# Fitting a helical minibinder to an arginine-rich face of DUF951

Arginine and lysine are awkward side chains to bind. They are long and flexible, water suits their charged tips, and a partner has to answer those charges while finding something firmer to hold. The site on this target, a DUF951 domain-containing protein from Chloroflexota, posed that problem: a spread of basic residues around a small patch of rings and nonpolar side chains.

The target sequence, which may be a single domain of the protein: MLPDLQLNDRLRLRKPHPCGSYEWTVVRLGADIGLECCKCKRRVLLTRRELSRRLKAILPQGEKNGQ

The starting binder, 94 residues long: SMREVERQIEVLDDILTVLSYLPQADSPEIRRYLIRQATFLIGEVDDPEVRRLLRRFRRGVRRQEPSVARTARQIKEAVFDEIDRLEALLAAMQ

Structure prediction before any mutation:
């Protein structure tokens, strides 16, 4: 089951983008979900079913001090 | 065996991941990645229809054919059908 997503959510997926990064930002919501790779800024468009199979975690959004 | 079925589901999930990068194939680096991953996955997948479609996909990426997007959609459909079948088999084995 895919949790509720919001624009700018930071996601970690189970496998990396070819650039090596595992983290993505939600940039589009709808029937399909648009994700932008945090490292290389390339985008993918996934159905909710595809995303639910690849999603490892939703990271906390909006941590201003980072870590 | 359950282990073999689980391995095939992982292969099918890897195919979905590779297909998701198709829109980036105007990059030569991504195109090379798609071709290499498709070649590997052709050798790993048991389902013959998915394998046949993957060969077509790889050819379409190499030739930069517009029809490759349709082939990718056909692969996604076949992959999800096979995932559904294999997950039902796992449930029945338990």
């Amino acid at each position: 089951m895919l949790p509720d997503l919001q624009l700018n959510d930071r996601l970690r997926l189970r496998k990396p983008h070819p650039c090596g990064s595992y983290e993505w930002t939600v940039v589009r919501l709808g029937a399909d979900i648009g994700l932008e790779c945090c490292k290389c800024k390339r985008r993918v468009l996934l159905t909710r079913r595809e995303l639910s199979r690849r999603l490892k975690a939703i990271l906390p959004q909006g941590e201003k001090n980072g870590q | 065996s359950m282990r073999e079925v689980e391995r095939q589901i992982e292969v099918l999930d890897d195919i979905l991941t590779v297909l998701s990068y198709l829109p980036q194939a105007d990059s030569p680096e991504i195109r090379r990645y798609l071709i290499r991953q498709a070649t590997f996955l052709i050798g790993e997948v048991d389902d013959p229809e998915v394998r046949r479609l993957l060969r077509r996909f790889r050819r379409g990426v190499r030739r930069q054919e517009p029809s490759v997007a349709r082939t990718a959609r056909q692969i996604k459909e076949a992959v999800f059908d096979e995932i559904d079948r294999l997950e039902a088999l796992l449930a029945a084995m338990q």

The structures here were computed, as was every verdict on binding drawn from them, and nothing was measured. In each round, a script made one substitution in the baseline, meaning the best design up to that point.

At the start, the binder's first helix ran past the target's Lys15, His17, Pro18, Arg42, Arg53 and Arg54. Its second helix touched Pro18, and its fourth lay against the target helix carrying Arg49, Glu50 and Arg53.

## The first helix beside Arg54

Round 1 tried T17V. The binder's Thr17 rested against the target's Arg54, and predicted binding was essentially unchanged by the swap. Valine kept that contact and also reached the target's Lys15. The two side chains are nearly the same shape, so the threonine hydroxyl probably contributed little. The baseline kept Thr17.

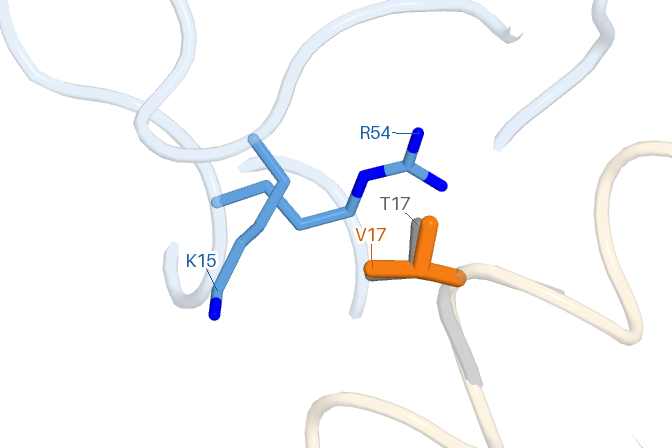
T17V beside the target's Lys15 and Arg54, with the old side chain in gray, the new one in orange and target residues in blue. Only one of the repeated predictions is pictured each time, with dashes for its possible hydrogen bonds; the text goes by what most predictions agree on, which may be fewer bonds.

Round 2 placed T17I at the same contact with Arg54. This substitution was predicted to weaken binding, and the complex could not be modelled with confidence. Isoleucine is just one carbon larger than valine, which suggests room for a small branched side chain and little more.

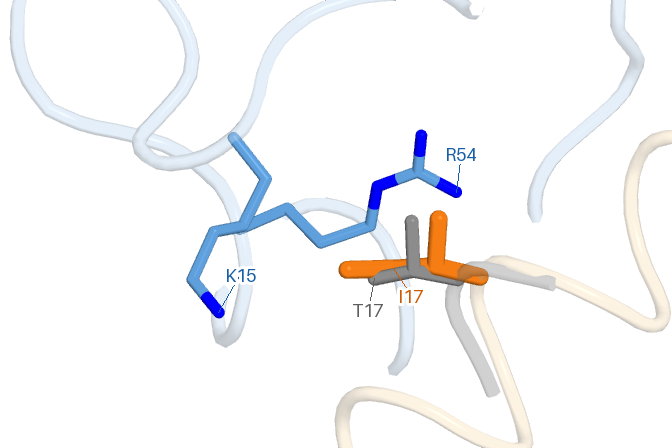
T17I with the target's Lys15 and Arg54.

## The second and fourth helices and a connecting loop

In round 3, Y33M replaced a second-helix tyrosine that lay against the target's Pro18. The result was a predicted loss, with no reliable placement of the binder. Aromatic rings often stack well on proline, and a flexible methionine may have been a poor stand-in for tyrosine's flat, hydroxyl-tipped ring.

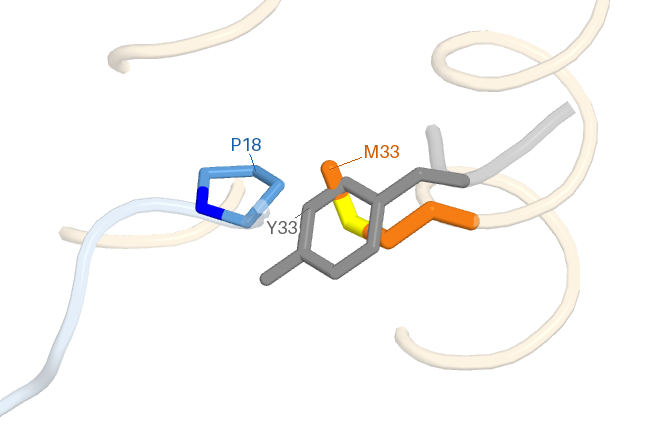
Y33M near the target's Pro18.

Round 4 moved to the fourth helix with F80Y, where the binder's Phe80 packed against the target's Arg49, Glu50 and Arg53. The change was expected to reduce affinity, and it left the binding arrangement uncertain. Charged side chains have nonpolar stems on which a phenyl ring can rest. An added hydroxyl may have crowded that spot or been buried without a partner.

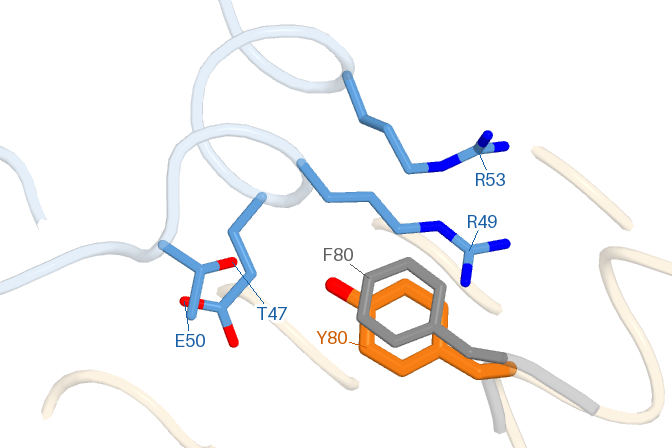
F80Y among the target's Thr47, Arg49, Glu50 and Arg53.

Round 5 tested S27E in a binder loop, where serine only grazed the target's Arg42. Predicted binding stayed about level, so the serine remained. Glutamate did lie against Arg42 and form a salt bridge with it, but the cost of pulling both charges from water and ordering them may have cancelled the benefit.

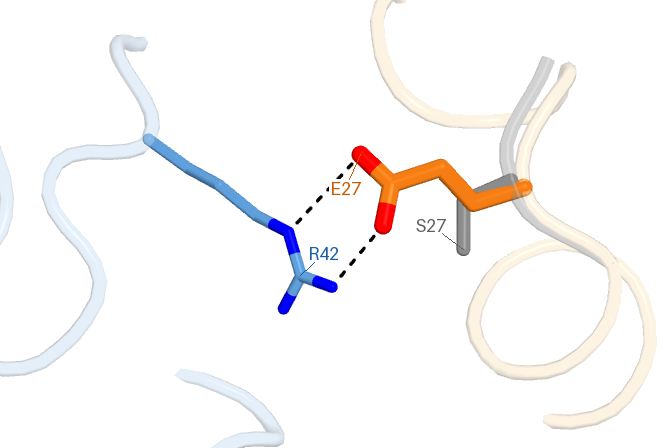
S27E next to the target's Arg42.

## Around Pro18 and Arg54

Round 6 brought I30M to the second helix, where the binder's Ile30 touched the target's Pro18. It was predicted to strengthen binding, and Met30 entered the baseline. Methionine touched the same proline, so no new partner explained the gain. Its unbranched chain may have fitted the ring more closely, or sat more comfortably in a helix.

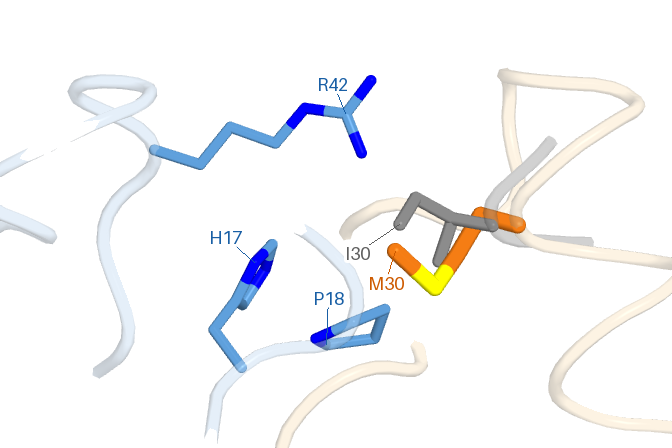
I30M with the target's His17, Pro18 and Arg42.

Round 7 made the substitution Y21V. In the new baseline, the binder's Tyr21 packed against the target's His17, Pro18 and Val44 and hydrogen-bonded to Arg54. A large predicted loss followed. Valine retained only the Pro18 contact, apparently too short to span the patch and with no polar group to offer the arginine.

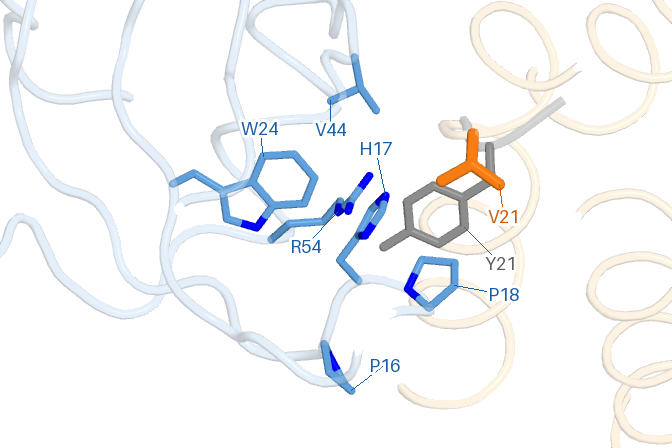
Y21V amid the target's Pro16, His17, Pro18, Trp24, Val44 and Arg54.

Round 8 returned to the binder's Tyr33 and its contact with Pro18, this time with Y33F. Removing the hydroxyl was expected to reduce affinity. Phenylalanine still lay on the proline, so the contacts did not account for the difference. Together with the methionine result, this suggested that the whole tyrosine mattered, perhaps because its hydroxyl suited a partly exposed position.

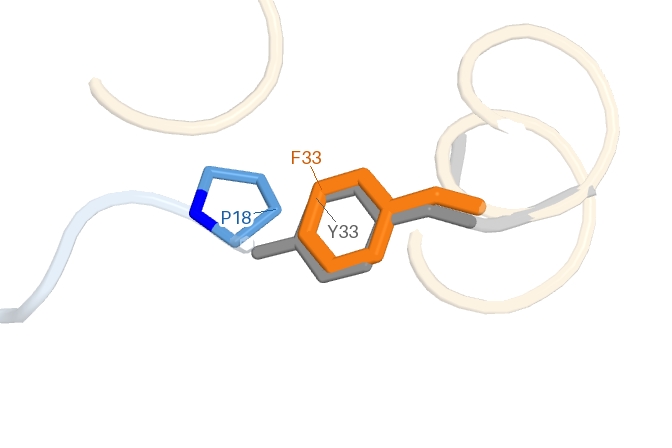
Y33F beside the target's Pro18.

In round 9, L16F enlarged a first-helix leucine that only brushed the target's Arg53 and Arg54. Binding was predicted to weaken sharply, and no trustworthy complex emerged. A bulky ring may have collided with the arginines or disturbed the binder's own helices. Evidently a light contact need not mean spare room.

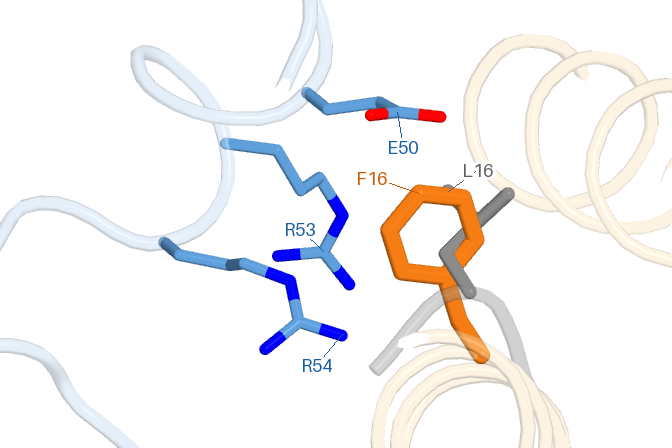
L16F near the target's Glu50, Arg53 and Arg54.

Round 10 tried Y21H, exchanging the tyrosine that linked the target's His17, Pro18, Val44 and Arg54 for a smaller aromatic residue. The predicted loss was severe. Histidine kept the packing with His17 and Pro18 but lost both Val44 and the hydrogen bond to Arg54. A ring without tyrosine's reach seemed insufficient.

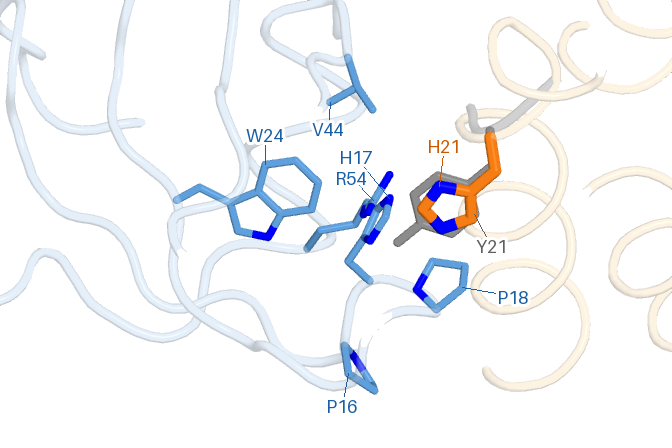
Y21H with the target's Pro16, His17, Pro18, Trp24, Val44 and Arg54.

## Contacts with Arg49, Glu50 and Lys15

Round 11 introduced F80D at the binder's Phe80, which in this baseline rested on the target's Arg49 and Glu50. Expected affinity fell steeply, and the binder had no dependable position on the target. An acid might seem a natural partner for arginine, but aspartate gave up the broad ring and may have been repelled by Glu50. With tyrosine also disfavored, the position appeared to call for a purely nonpolar surface.

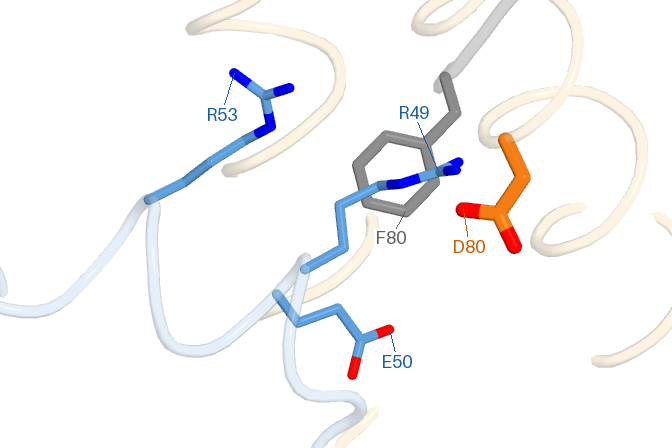
F80D with the target's Arg49, Glu50 and Arg53.

Round 12 tested D14Y on the first helix, where the binder's Asp14 formed a salt bridge with the target's Lys15. This was predicted to weaken binding greatly, and the modelled complex was unreliable. Tyrosine removed the negative charge and added considerable bulk, either of which could have been responsible.

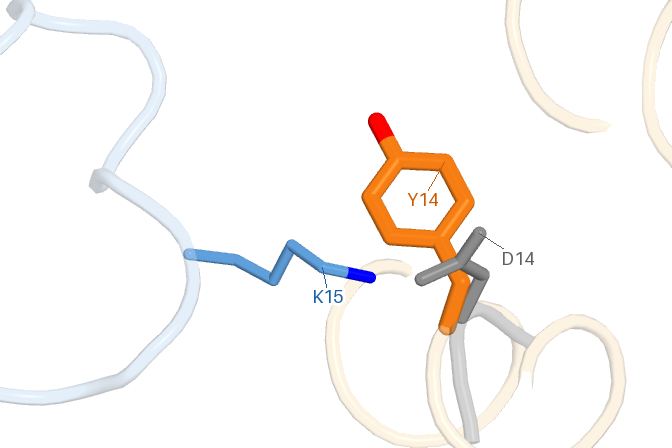
D14Y laid onto the earlier design's pose, beside the target's Lys15.

## Behind the contact surface

Round 13 applied V79A to a fourth-helix valine that had no consistent contact with the target. It gave a predicted gain and was carried forward alongside Met30. Alanine made no consistent contact either, so the effect was presumably indirect. It favors helices more than valine does, and may have steadied the stretch presenting the binder's Lys76 and Phe80 or let the helices settle closer together.

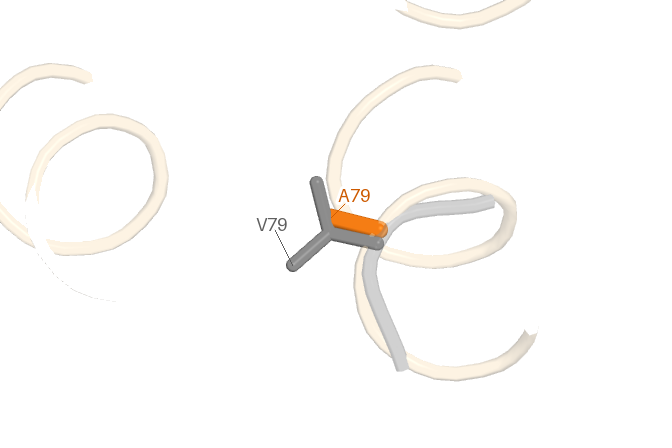
V79A, with no target residue close enough to be drawn.

Round 14 made T39S in the second helix, at another residue without a lasting target contact. Affinity was expected to drop. Serine also stayed clear of the target, but elsewhere the hydrogen bond between the binder's Tyr21 and the target's Arg54 disappeared. Losing a methyl group may have shifted the binder's internal packing enough to move that tyrosine.

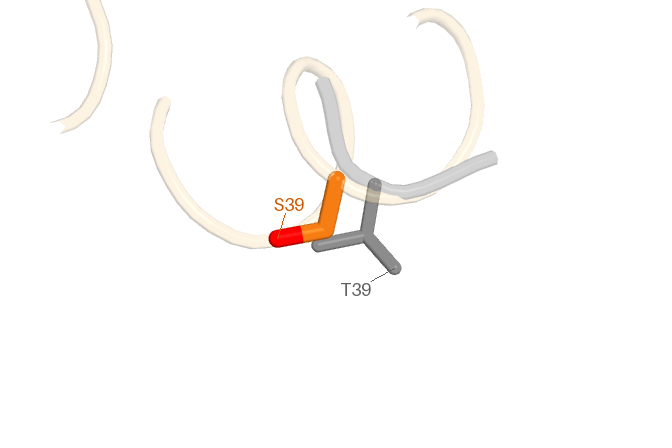
T39S, which has no target residue near enough to show.

## From Arg53 across to Arg42

In round 15, E87R reversed the charge of a fourth-helix glutamate that formed a salt bridge with the target's Arg53. The outcome was a large predicted loss, with no convincing bound arrangement. The likely cause was that an attraction became a repulsion on an already positive surface.

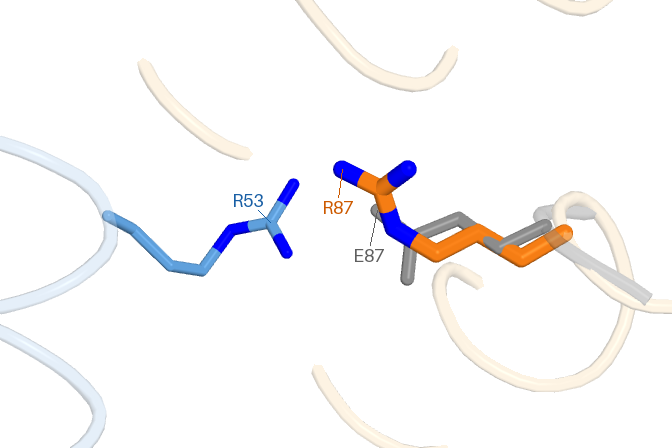
E87R overlaid on the earlier design's pose, with the target's Arg53.

Round 16 tried Y21L at the binder tyrosine that packed on His17, Pro18 and Val44 and bonded to Arg54. Leucine was predicted to weaken binding drastically, and the complex could not be placed with any certainty. Nonpolar bulk apparently could not replace a long, flat ring with a hydrogen-bonding tip.

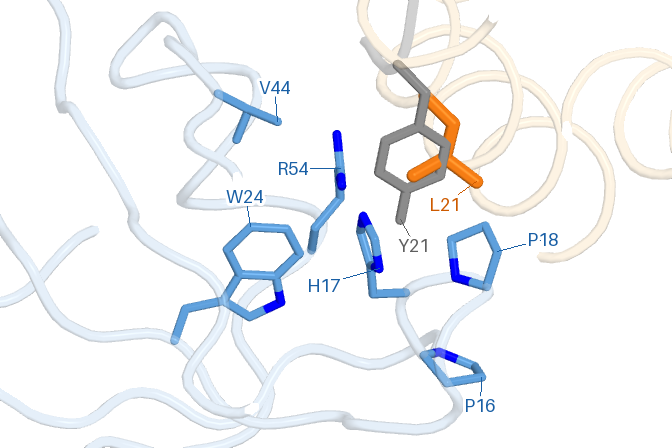
Y21L among the target's Pro16, His17, Pro18, Trp24, Val44 and Arg54.

Round 17 put Y21E into that same set of contacts. Expected affinity again dropped heavily, and the binding geometry was unresolved. Glutamate could in principle pair with Arg54, but it offered little surface to Pro18 and Val44. The failures of valine, histidine, leucine and glutamate all pointed to a need for tyrosine's packing and polar reach in one side chain.

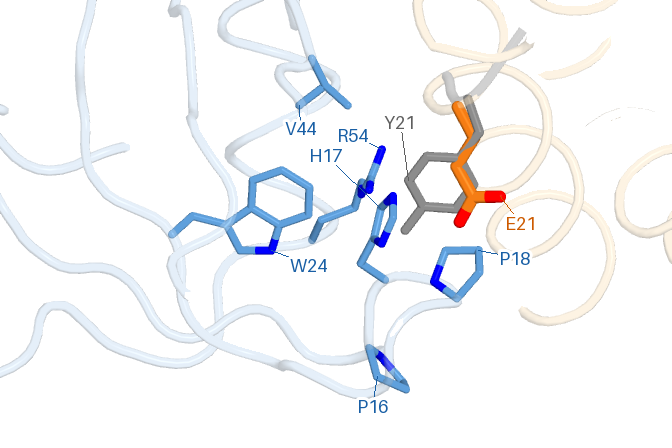
Y21E superimposed on the earlier design's pose, with the target's Pro16, His17, Pro18, Trp24, Val44 and Arg54.

Round 18 made Q24E. The binder's Gln24 lay against the target's Arg42 and hydrogen-bonded to His17 and the backbone of Arg43. The substitution was expected to enhance affinity and joined the baseline. Glutamate kept the His17 bond and Arg42 packing, and although the Arg43 bond was gone, it added packing on His17 plus a salt bridge and a backbone hydrogen bond with Arg42. Unlike the glutamate tried at position 27, this charge arrived in a side chain already held against the target, which may explain why it helped.

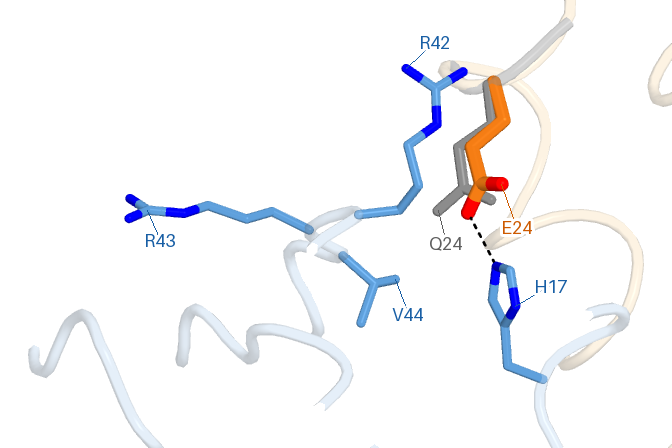
Q24E with the target's His17, Arg42, Arg43 and Val44.

## The assembled interface

The best design was I30M+V79A+Q24E. It was predicted to bind far more strongly than the starting binder, and its interface was modelled with confidence.

Its sequence: SMREVERQIEVLDDILTVLSYLPEADSPEMRRYLIRQATFLIGEVDDPEVRRLLRRFRRGVRRQEPSVARTARQIKEAAFDEIDRLEALLAAMQ

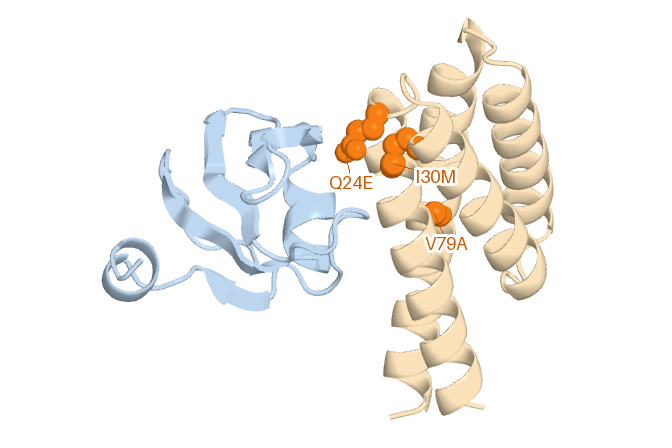
The whole final complex, with the target in pale blue, the binder in pale orange and the side chains that differ from the start as orange spheres.

## What this target wants from a binder

The predictions favored a tyrosine at binder position 21, packing on the target's His17 and Pro18 while hydrogen-bonding to Arg54. They favored further cover for Pro18 from Met30 and Tyr33, and a phenylalanine at position 80 across the target's Arg49, Glu50 and Arg53.

Around those rings, they favored acids facing specific basic residues of the target: Asp14 with Lys15, Glu24 with Arg42, and Glu87 with Arg53. The final model also paired the binder's Asp13 with Arg53, Asp26 with Arg42, Asp84 with Arg49 and Lys76 with Glu50, while the binder's Ser20 bonded to Arg54 and Ile83 packed on Arg53. None of those positions was tested by substitution. Behind the interface, alanine was preferred to valine at binder position 79, and threonine to serine at 39.

The predictions argued against extra bulk at binder positions 16 and 17, polar additions at 80, replacing either contacting tyrosine, and giving up the acids at 14 and 87. Negative charge was favored where it complemented existing contacts, and strongly disfavored where it displaced an aromatic ring.